User: The target is a Fido domain-containing protein from Bacteria candidate phyla.

Target sequence: MQFITVDEVKRVAFVLAQKQLVGDEPIPSFESRYAGKLENCLAQSAVTYAKRSLYPTLIDKASIIFYLMIKNHPFLNGNKRIAVTSLMLLMYKNNHWLKVDPRNFYEFAVWIASSPAKLQKEVVEAIKSFIKIHLIKRT

Starting nanobody binder, numbered sequentially: QVQLVESGGGLVQPGGSLRLSCAASRSPFYDSLVGWYRQAPGKERESVASHDSSGGANYADSVKGRFTISRDNAKNTVYLQMNSLKPEDTAVYYCTTFDVRSATLSWGQGTQVTVSS

Every structure and binding outcome here is computed rather than measured.

Characterise the predicted binding outcome of the binder replacements Asn58→Asp and Arg101→Ile.

Expert: Greatly impaired binding is predicted. Binder Asn58 in CDR2 only grazes target Lys118 and Leu119, as Arg101 in CDR3 does target Ile133, yet the mutant has no reliable placement. Such light contacts don't explain the loss.

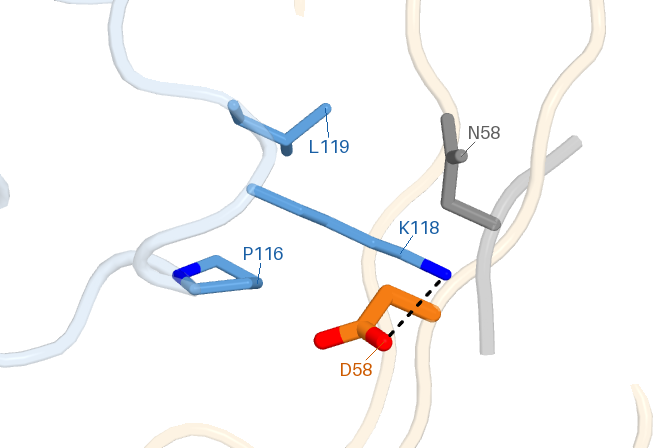
Asn58→Asp beside target Pro116, Lys118 and Leu119, with the old side chain gray, the new one orange and target residues blue. These views use one predicted model apiece and draw its polar contacts as dashes; the description keeps to bonds found in a majority of the models.

User: Might Ser50→Lys with Phe98→Leu make this a weaker binder?

Expert: Yes, a much weaker one is predicted. Binder Ser50 in CDR2 brushes target Pro116 and Leu119, while Phe98 in CDR3 rests against target Phe108, Trp111 and Ala126. The mutant finds no convincing pose. Leucine may underfill that aromatic patch, or lysine's charge may suit its nonpolar neighbours poorly.

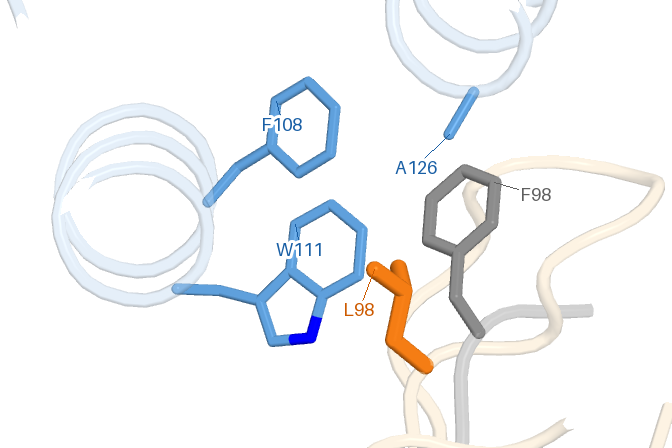
Phe98→Leu with target Phe108, Trp111 and Ala126.

User: Are Asn58→Tyr and Leu105→Gln tolerated without loss of affinity?

Expert: No, much of the predicted affinity is lost, and the binding mode becomes uncertain. Binder Leu105 in CDR3 lies against target Phe108 and Trp111, rings that probably suit a hydrocarbon better than glutamine's amide. The bulkier tyrosine at 58 could also contribute.

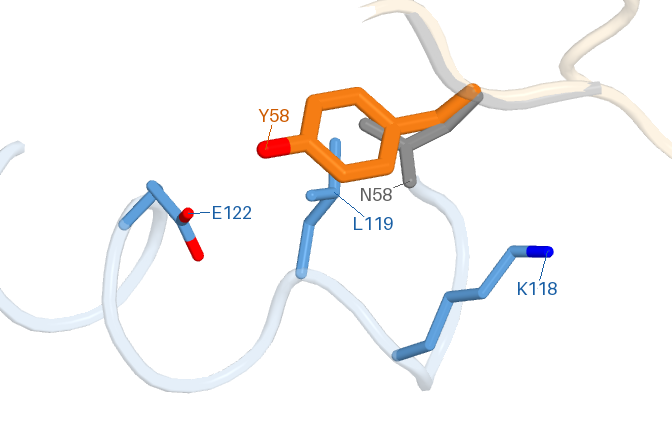
Overlay of Asn58→Tyr near target Lys118, Leu119 and Glu122.

User: Is the Phe98→Met, Leu105→Val mutant worse at binding than the best design so far?

Expert: Yes, it is predicted to be far worse, with no dependable pose. Both original side chains cover target Phe108 and Trp111. The replacements stay hydrophobic, but methionine lacks a ring and valine is shorter, suggesting that shape matters too.

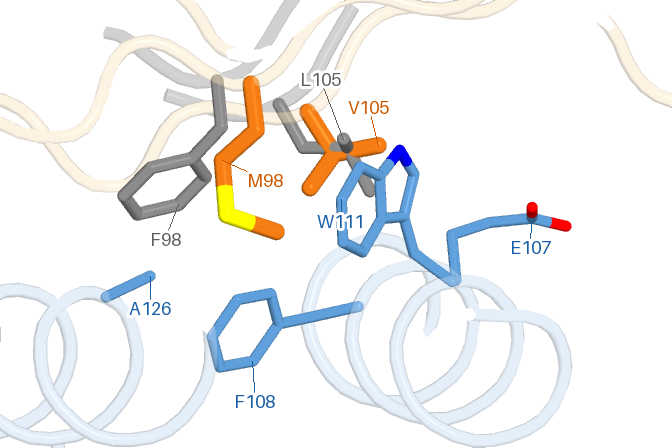
Phe98→Met and Leu105→Val with target Glu107, Phe108, Trp111 and Ala126.

User: Characterise the outcome of Phe98→Ala with Ser102→Asn.

Expert: Severely impaired binding is predicted, and the mutant cannot be placed with confidence. Binder Ser102 in CDR3 only skims target Ile133, so the likelier cause is trading the ring at 98 for a methyl group, too small to span target Phe108, Trp111 and Ala126.

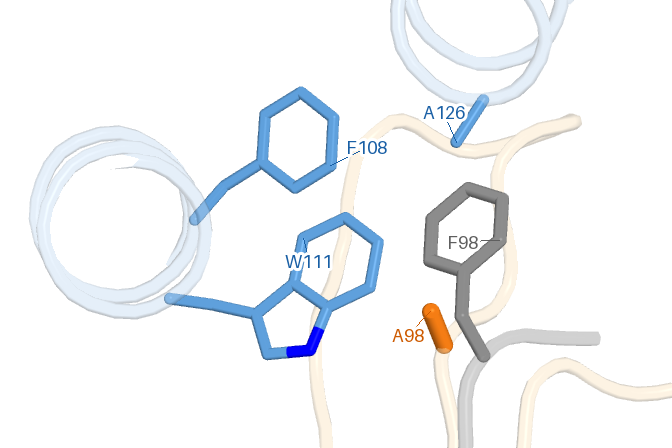
Overlay of Phe98→Ala with target Phe108, Trp111 and Ala126.

User: I was wondering whether Ser50→Leu and Tyr59→Ile weaken binding.

Expert: Not weaker, just about equivalent in the prediction. Binder Leu50 nestles against target Pro116 and Leu119, which serine only brushed, while Ile59 in CDR2 gives up tyrosine's faint contact with target Lys118. Binder Tyr37 and Arg45 gain hydrogen bonds to target Trp111 and Ser114 respectively, but binder Leu33 loses target Glu122. The added contacts bring no net benefit, so the starting design stays.

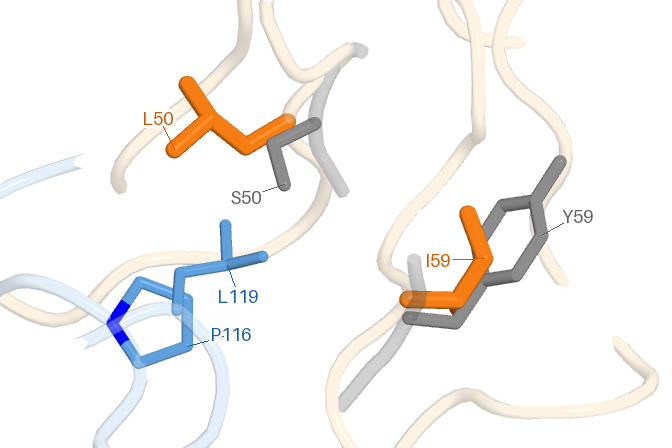
Ser50→Leu and Tyr59→Ile, with target Pro116 and Leu119.

User: Are Val100→Phe and Ser102→Thr tolerated without loss of affinity?

Expert: Yes, and predicted affinity even improves greatly. Binder Phe100 in CDR3 keeps valine's backbone hydrogen bond to target Ser129 and adds packing against target Glu125 and Ala126. Thr102, like serine, only skims target Ile133. The ring covering more of the helix is the likelier cause, though it isn't tested alone. Both replacements carry forward.

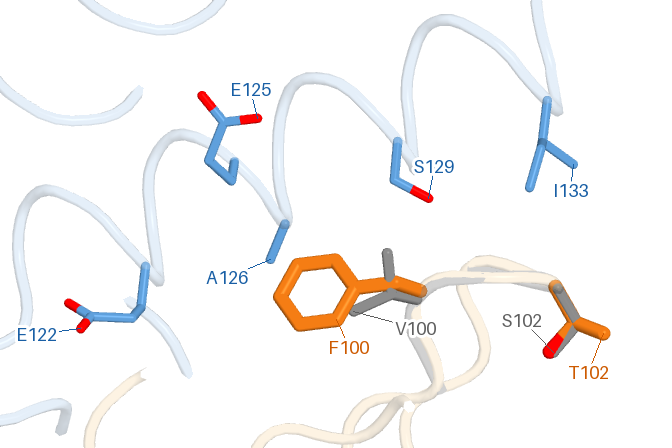
Val100→Phe and Ser102→Thr with target Glu125, Ala126, Ser129 and Ile133.

User: Is the Leu33→Ile, Ser53→Pro mutant worse than the best design so far?

Expert: Yes, far worse by prediction, with no settled pose. Binder Leu33 in CDR1 leans on target Trp111 and Glu122, and Ser53 in CDR2 hydrogen-bonds to that glutamate through both backbone and side chain. Proline has neither an amide hydrogen nor a hydroxyl, so it plausibly removes that anchor.

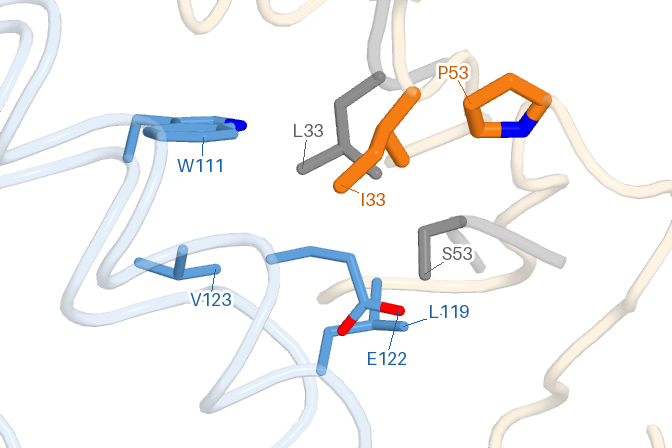
Overlay of Leu33→Ile and Ser53→Pro with target Trp111, Leu119 and Glu122.

User: Characterise the outcome of Leu33→Val with Phe98→Arg.

Expert: Greatly impaired binding is predicted, in a different pose. Binder Val33 now meets target Tyr34, and Arg98 hydrogen-bonds to the backbone of target Leu76. Both have left target Trp111, perhaps because a shorter side chain and a charged one fit that hydrophobic patch badly.

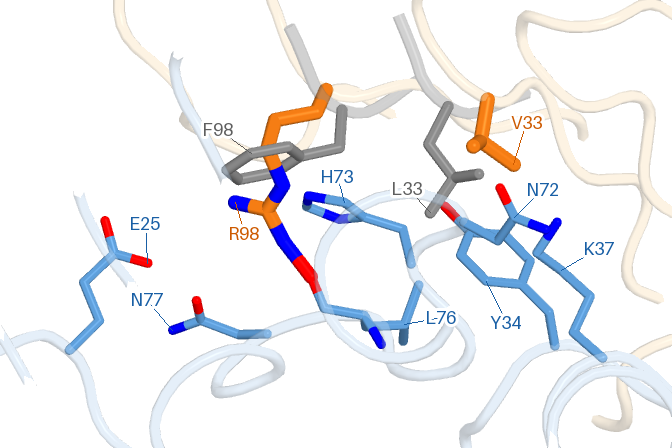
Overlay of Phe98→Arg and Leu33→Val with target Tyr34, Leu76 and Asn77.

User: Could you tell me if Phe100→Asn and Leu105→Phe make a weaker binder?

Expert: Yes, a much weaker one is expected. Binder Asn100 loses the ring's packing on target Glu125 and Ala126, and the backbone bond to target Ser129. Binder Phe105 touches target Asn104, Glu107 and Phe108 instead of Trp111, and binder Ala103 shifts from target Phe130 to Ser129. A new salt bridge from binder Arg45 to target Glu107 apparently cannot make up for the disturbed CDR3 packing.

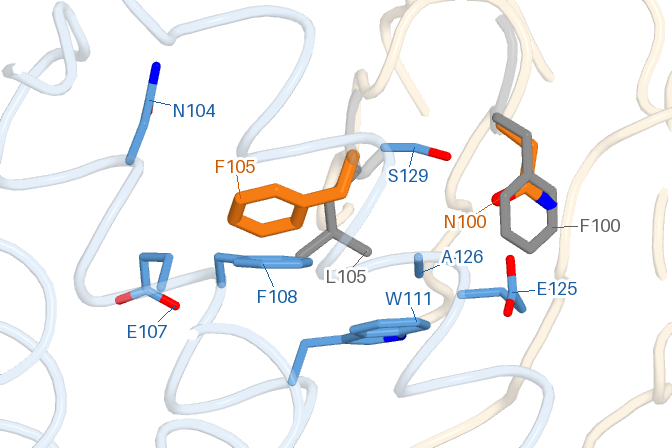
Leu105→Phe and Phe100→Asn with target Phe108, Trp111, Glu125 and Ala126.

User: Are Pro28→Val, Asp52→Thr and Asn58→Asp tolerated without loss of affinity?

Expert: Yes, and predicted affinity improves. In CDR2, neutral Thr52 makes lighter contact than aspartate but removes a negative charge beside target Glu122. Binder Asp58 adds target Leu119 to asparagine's contact with Lys118, whose charge it may complement. Position 28 in CDR1 has no steady contact either way. All three carry forward, with no single one shown to be responsible. Asp58 is evidently acceptable here, which casts suspicion on Arg101→Ile in the first mutant.

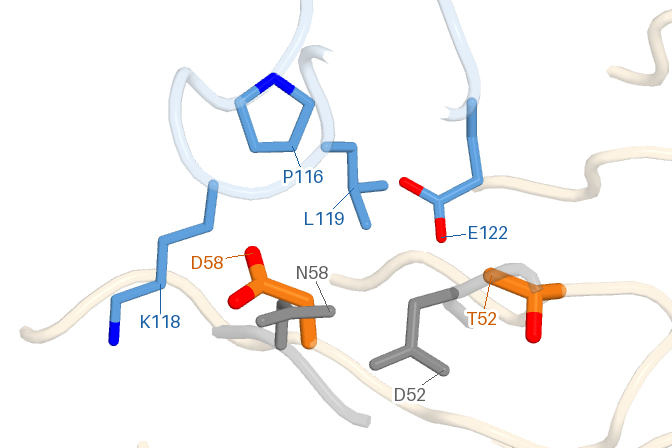
Asn58→Asp and Asp52→Thr with target Lys118, Leu119 and Glu122.

User: Is the Leu33→Ile, Phe100→Leu mutant worse than the best design so far?

Expert: Yes, it is predicted to be worse. Binder Ile33 keeps leucine's contacts with target Trp111 and Glu122. Binder Leu100 holds on to target Ala126 and the backbone bond to Ser129 but no longer covers Glu125, so the smaller side chain there probably accounts for the decline.

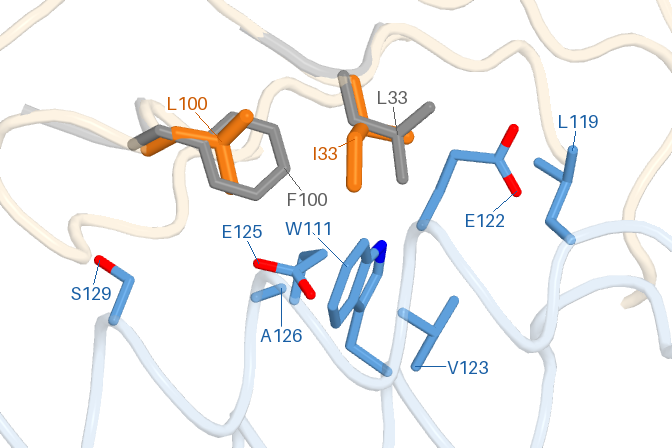
Phe100→Leu and Leu33→Ile with target Trp111, Glu122, Glu125 and Ala126.

User: Characterise the outcome of Thr52→Asp with Phe100→Val.

Expert: Severely impaired binding is predicted, with no trustworthy pose. These reversions restore a negative charge where the binder faces target Glu122 and remove the ring from target Glu125 and Ala126. Both probably cost something, though the starting design holds a pose with these same two residues.

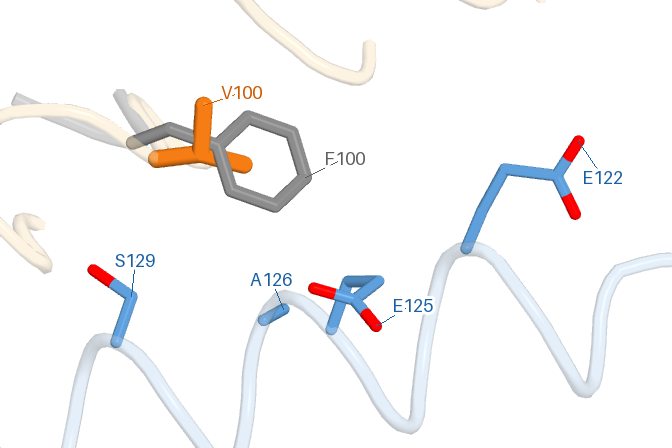
Phe100→Val with target Glu122, Glu125, Ala126 and Ser129.

User: I wonder whether Thr96→Phe, Phe98→Met and Thr102→Leu weaken binding.

Expert: Yes, sharply, according to a prediction that leaves the placement unresolved. The binder's two CDR3 threonines only graze target Trp111 and Ile133, whereas Phe98 contacts target Phe108, Trp111, Ala126 and Ser129. Extra hydrophobic bulk nearby seems no substitute for that ring and may itself cause crowding.

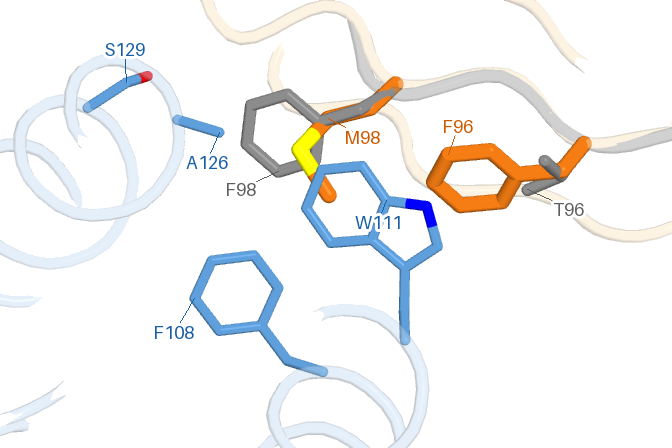
Overlay of Phe98→Met and Thr96→Phe with target Phe108, Trp111 and Ala126.

User: Are Phe98→Ile, Arg101→Asp and Ala103→Asn tolerated without loss of affinity?

Expert: No, predicted affinity falls steeply, and no clear pose emerges. Binder Ala103 in CDR3 tucks against target Phe130 and Ile133, a nonpolar spot likely to disfavor the larger, polar asparagine. The mutant also loses the ring at 98 and reverses the charge at 101, so the cause cannot be singled out.

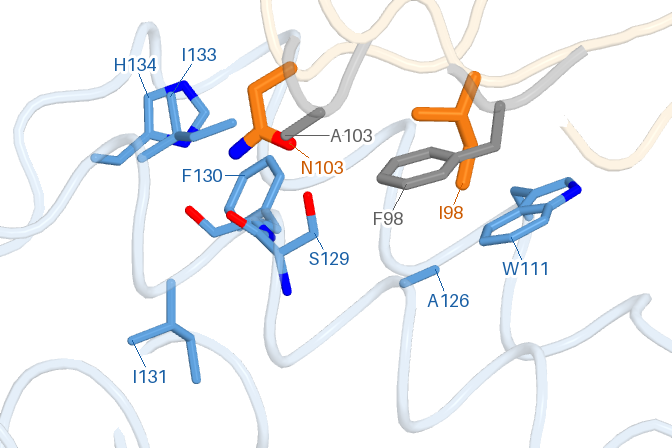
Overlay of Phe98→Ile and Ala103→Asn with target Trp111, Phe130 and Ile133.

User: Is the Asp58→Gly, Phe98→Tyr mutant worse than the best design so far?

Expert: Yes, it is predicted to be far worse. Binder Tyr98 keeps most of phenylalanine's packing and adds hydrogen bonds to target Ser129 and the backbone of Ala126 and Phe130. However, binder Phe100 loses its own bond to Ser129, and Gly58 lets go of target Lys118 and Leu119. The hydroxyl may disturb the loop, or the lost CDR2 contact may dominate.

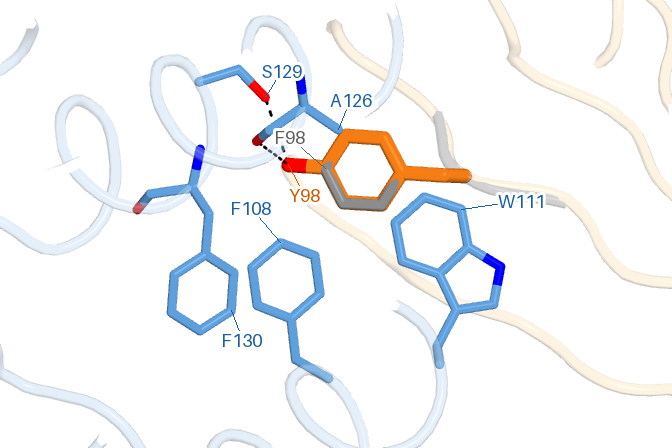
Phe98→Tyr with target Phe108, Trp111, Ala126, Ser129 and Phe130.

User: Characterise the outcome of Phe98→Gly with Arg101→Pro.

Expert: Greatly impaired binding is predicted, without a credible pose. Glycine leaves no side chain to meet target Phe108 and Trp111. Proline replaces an arginine that scarcely reaches target Ile133, but it may distort the backbone next to binder Phe100.

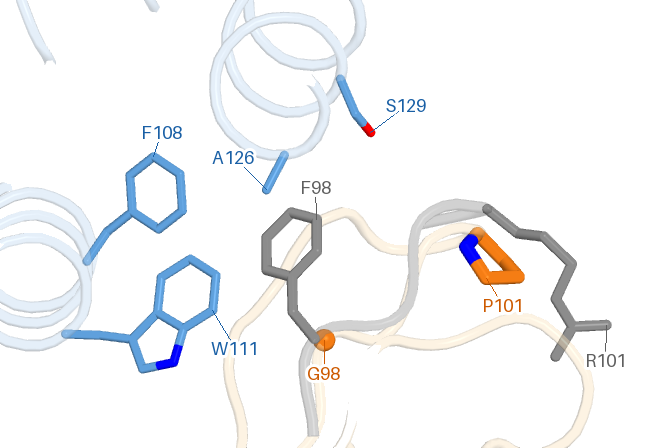
Overlay of Phe98→Gly and Arg101→Pro with target Phe108, Trp111, Ala126 and Ser129.

User: Might Gly56→Glu with Phe100→Tyr make this a weaker binder?

Expert: Not weaker; stronger, in fact, by prediction. Binder Tyr100 keeps the packing on target Glu125 and Ala126 and the backbone bond to Ser129, and adds a hydrogen bond to the backbone of target Glu122. In CDR2, where glycine made no steady contact, Glu56 brings a like charge near that glutamate. Tyrosine is therefore the likelier source of the gain. Both replacements are kept.

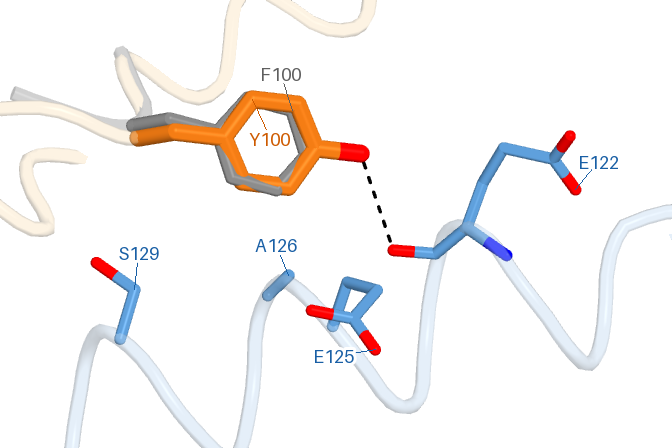
Phe100→Tyr with target Glu122, Glu125, Ala126 and Ser129.

User: Which design is best overall, and what does this target want from a binder?

Expert: The best is that last mutant, predicted to bind far better than the start, with a confidently modelled interface. It carries Pro28→Val, Asp52→Thr, Gly56→Glu, Asn58→Asp, Val100→Tyr and Ser102→Thr.

Final sequence: QVQLVESGGGLVQPGGSLRLSCAASRSVFYDSLVGWYRQAPGKERESVASHTSSGEADYADSVKGRFTISRDNAKNTVYLQMNSLKPEDTAVYYCTTFDYRTATLSWGQGTQVTVSS

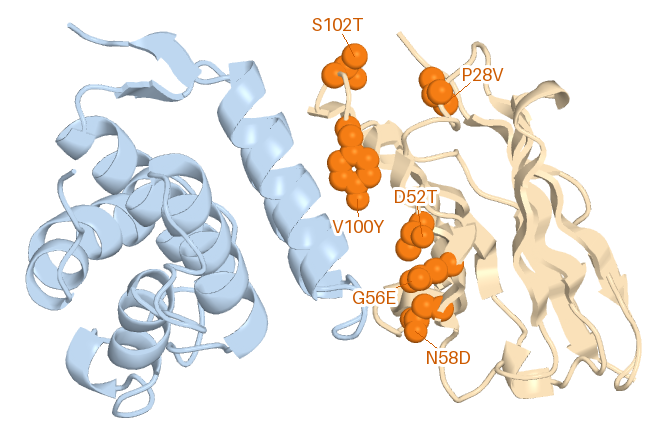
The whole final complex, target pale blue and binder pale orange, with side chains that differ from the start as orange spheres.

The predictions favor hydrophobic cover for the target's helical face. Binder Phe98 sits against target Phe108, Trp111 and Ala126, and every mutant replacing it fares far worse, though always alongside other replacements. Binder Leu33, Leu105 and framework Trp107 complete the packing around target Trp111, while small Ala103 fits against target Phe130 and Ile133. Binder position 100 does best with an aromatic ring over target Glu125 and Ala126, with tyrosine adding a hydrogen bond and the backbone still bonded to target Ser129.

Towards the edge, the predictions favor neutral threonine at binder position 52, beside target Glu122, and aspartate at 58, against target Lys118 and Leu119. Binder framework residues Tyr37 and Ser47 rest on target Ser114 and Pro116.

They argue against shrinking the hydrophobic core residues, putting polar or charged groups among them, or introducing proline at binder positions 53 and 101. Arg101 is safest left alone despite its light contact, since every mutant that changes it loses a reliable pose.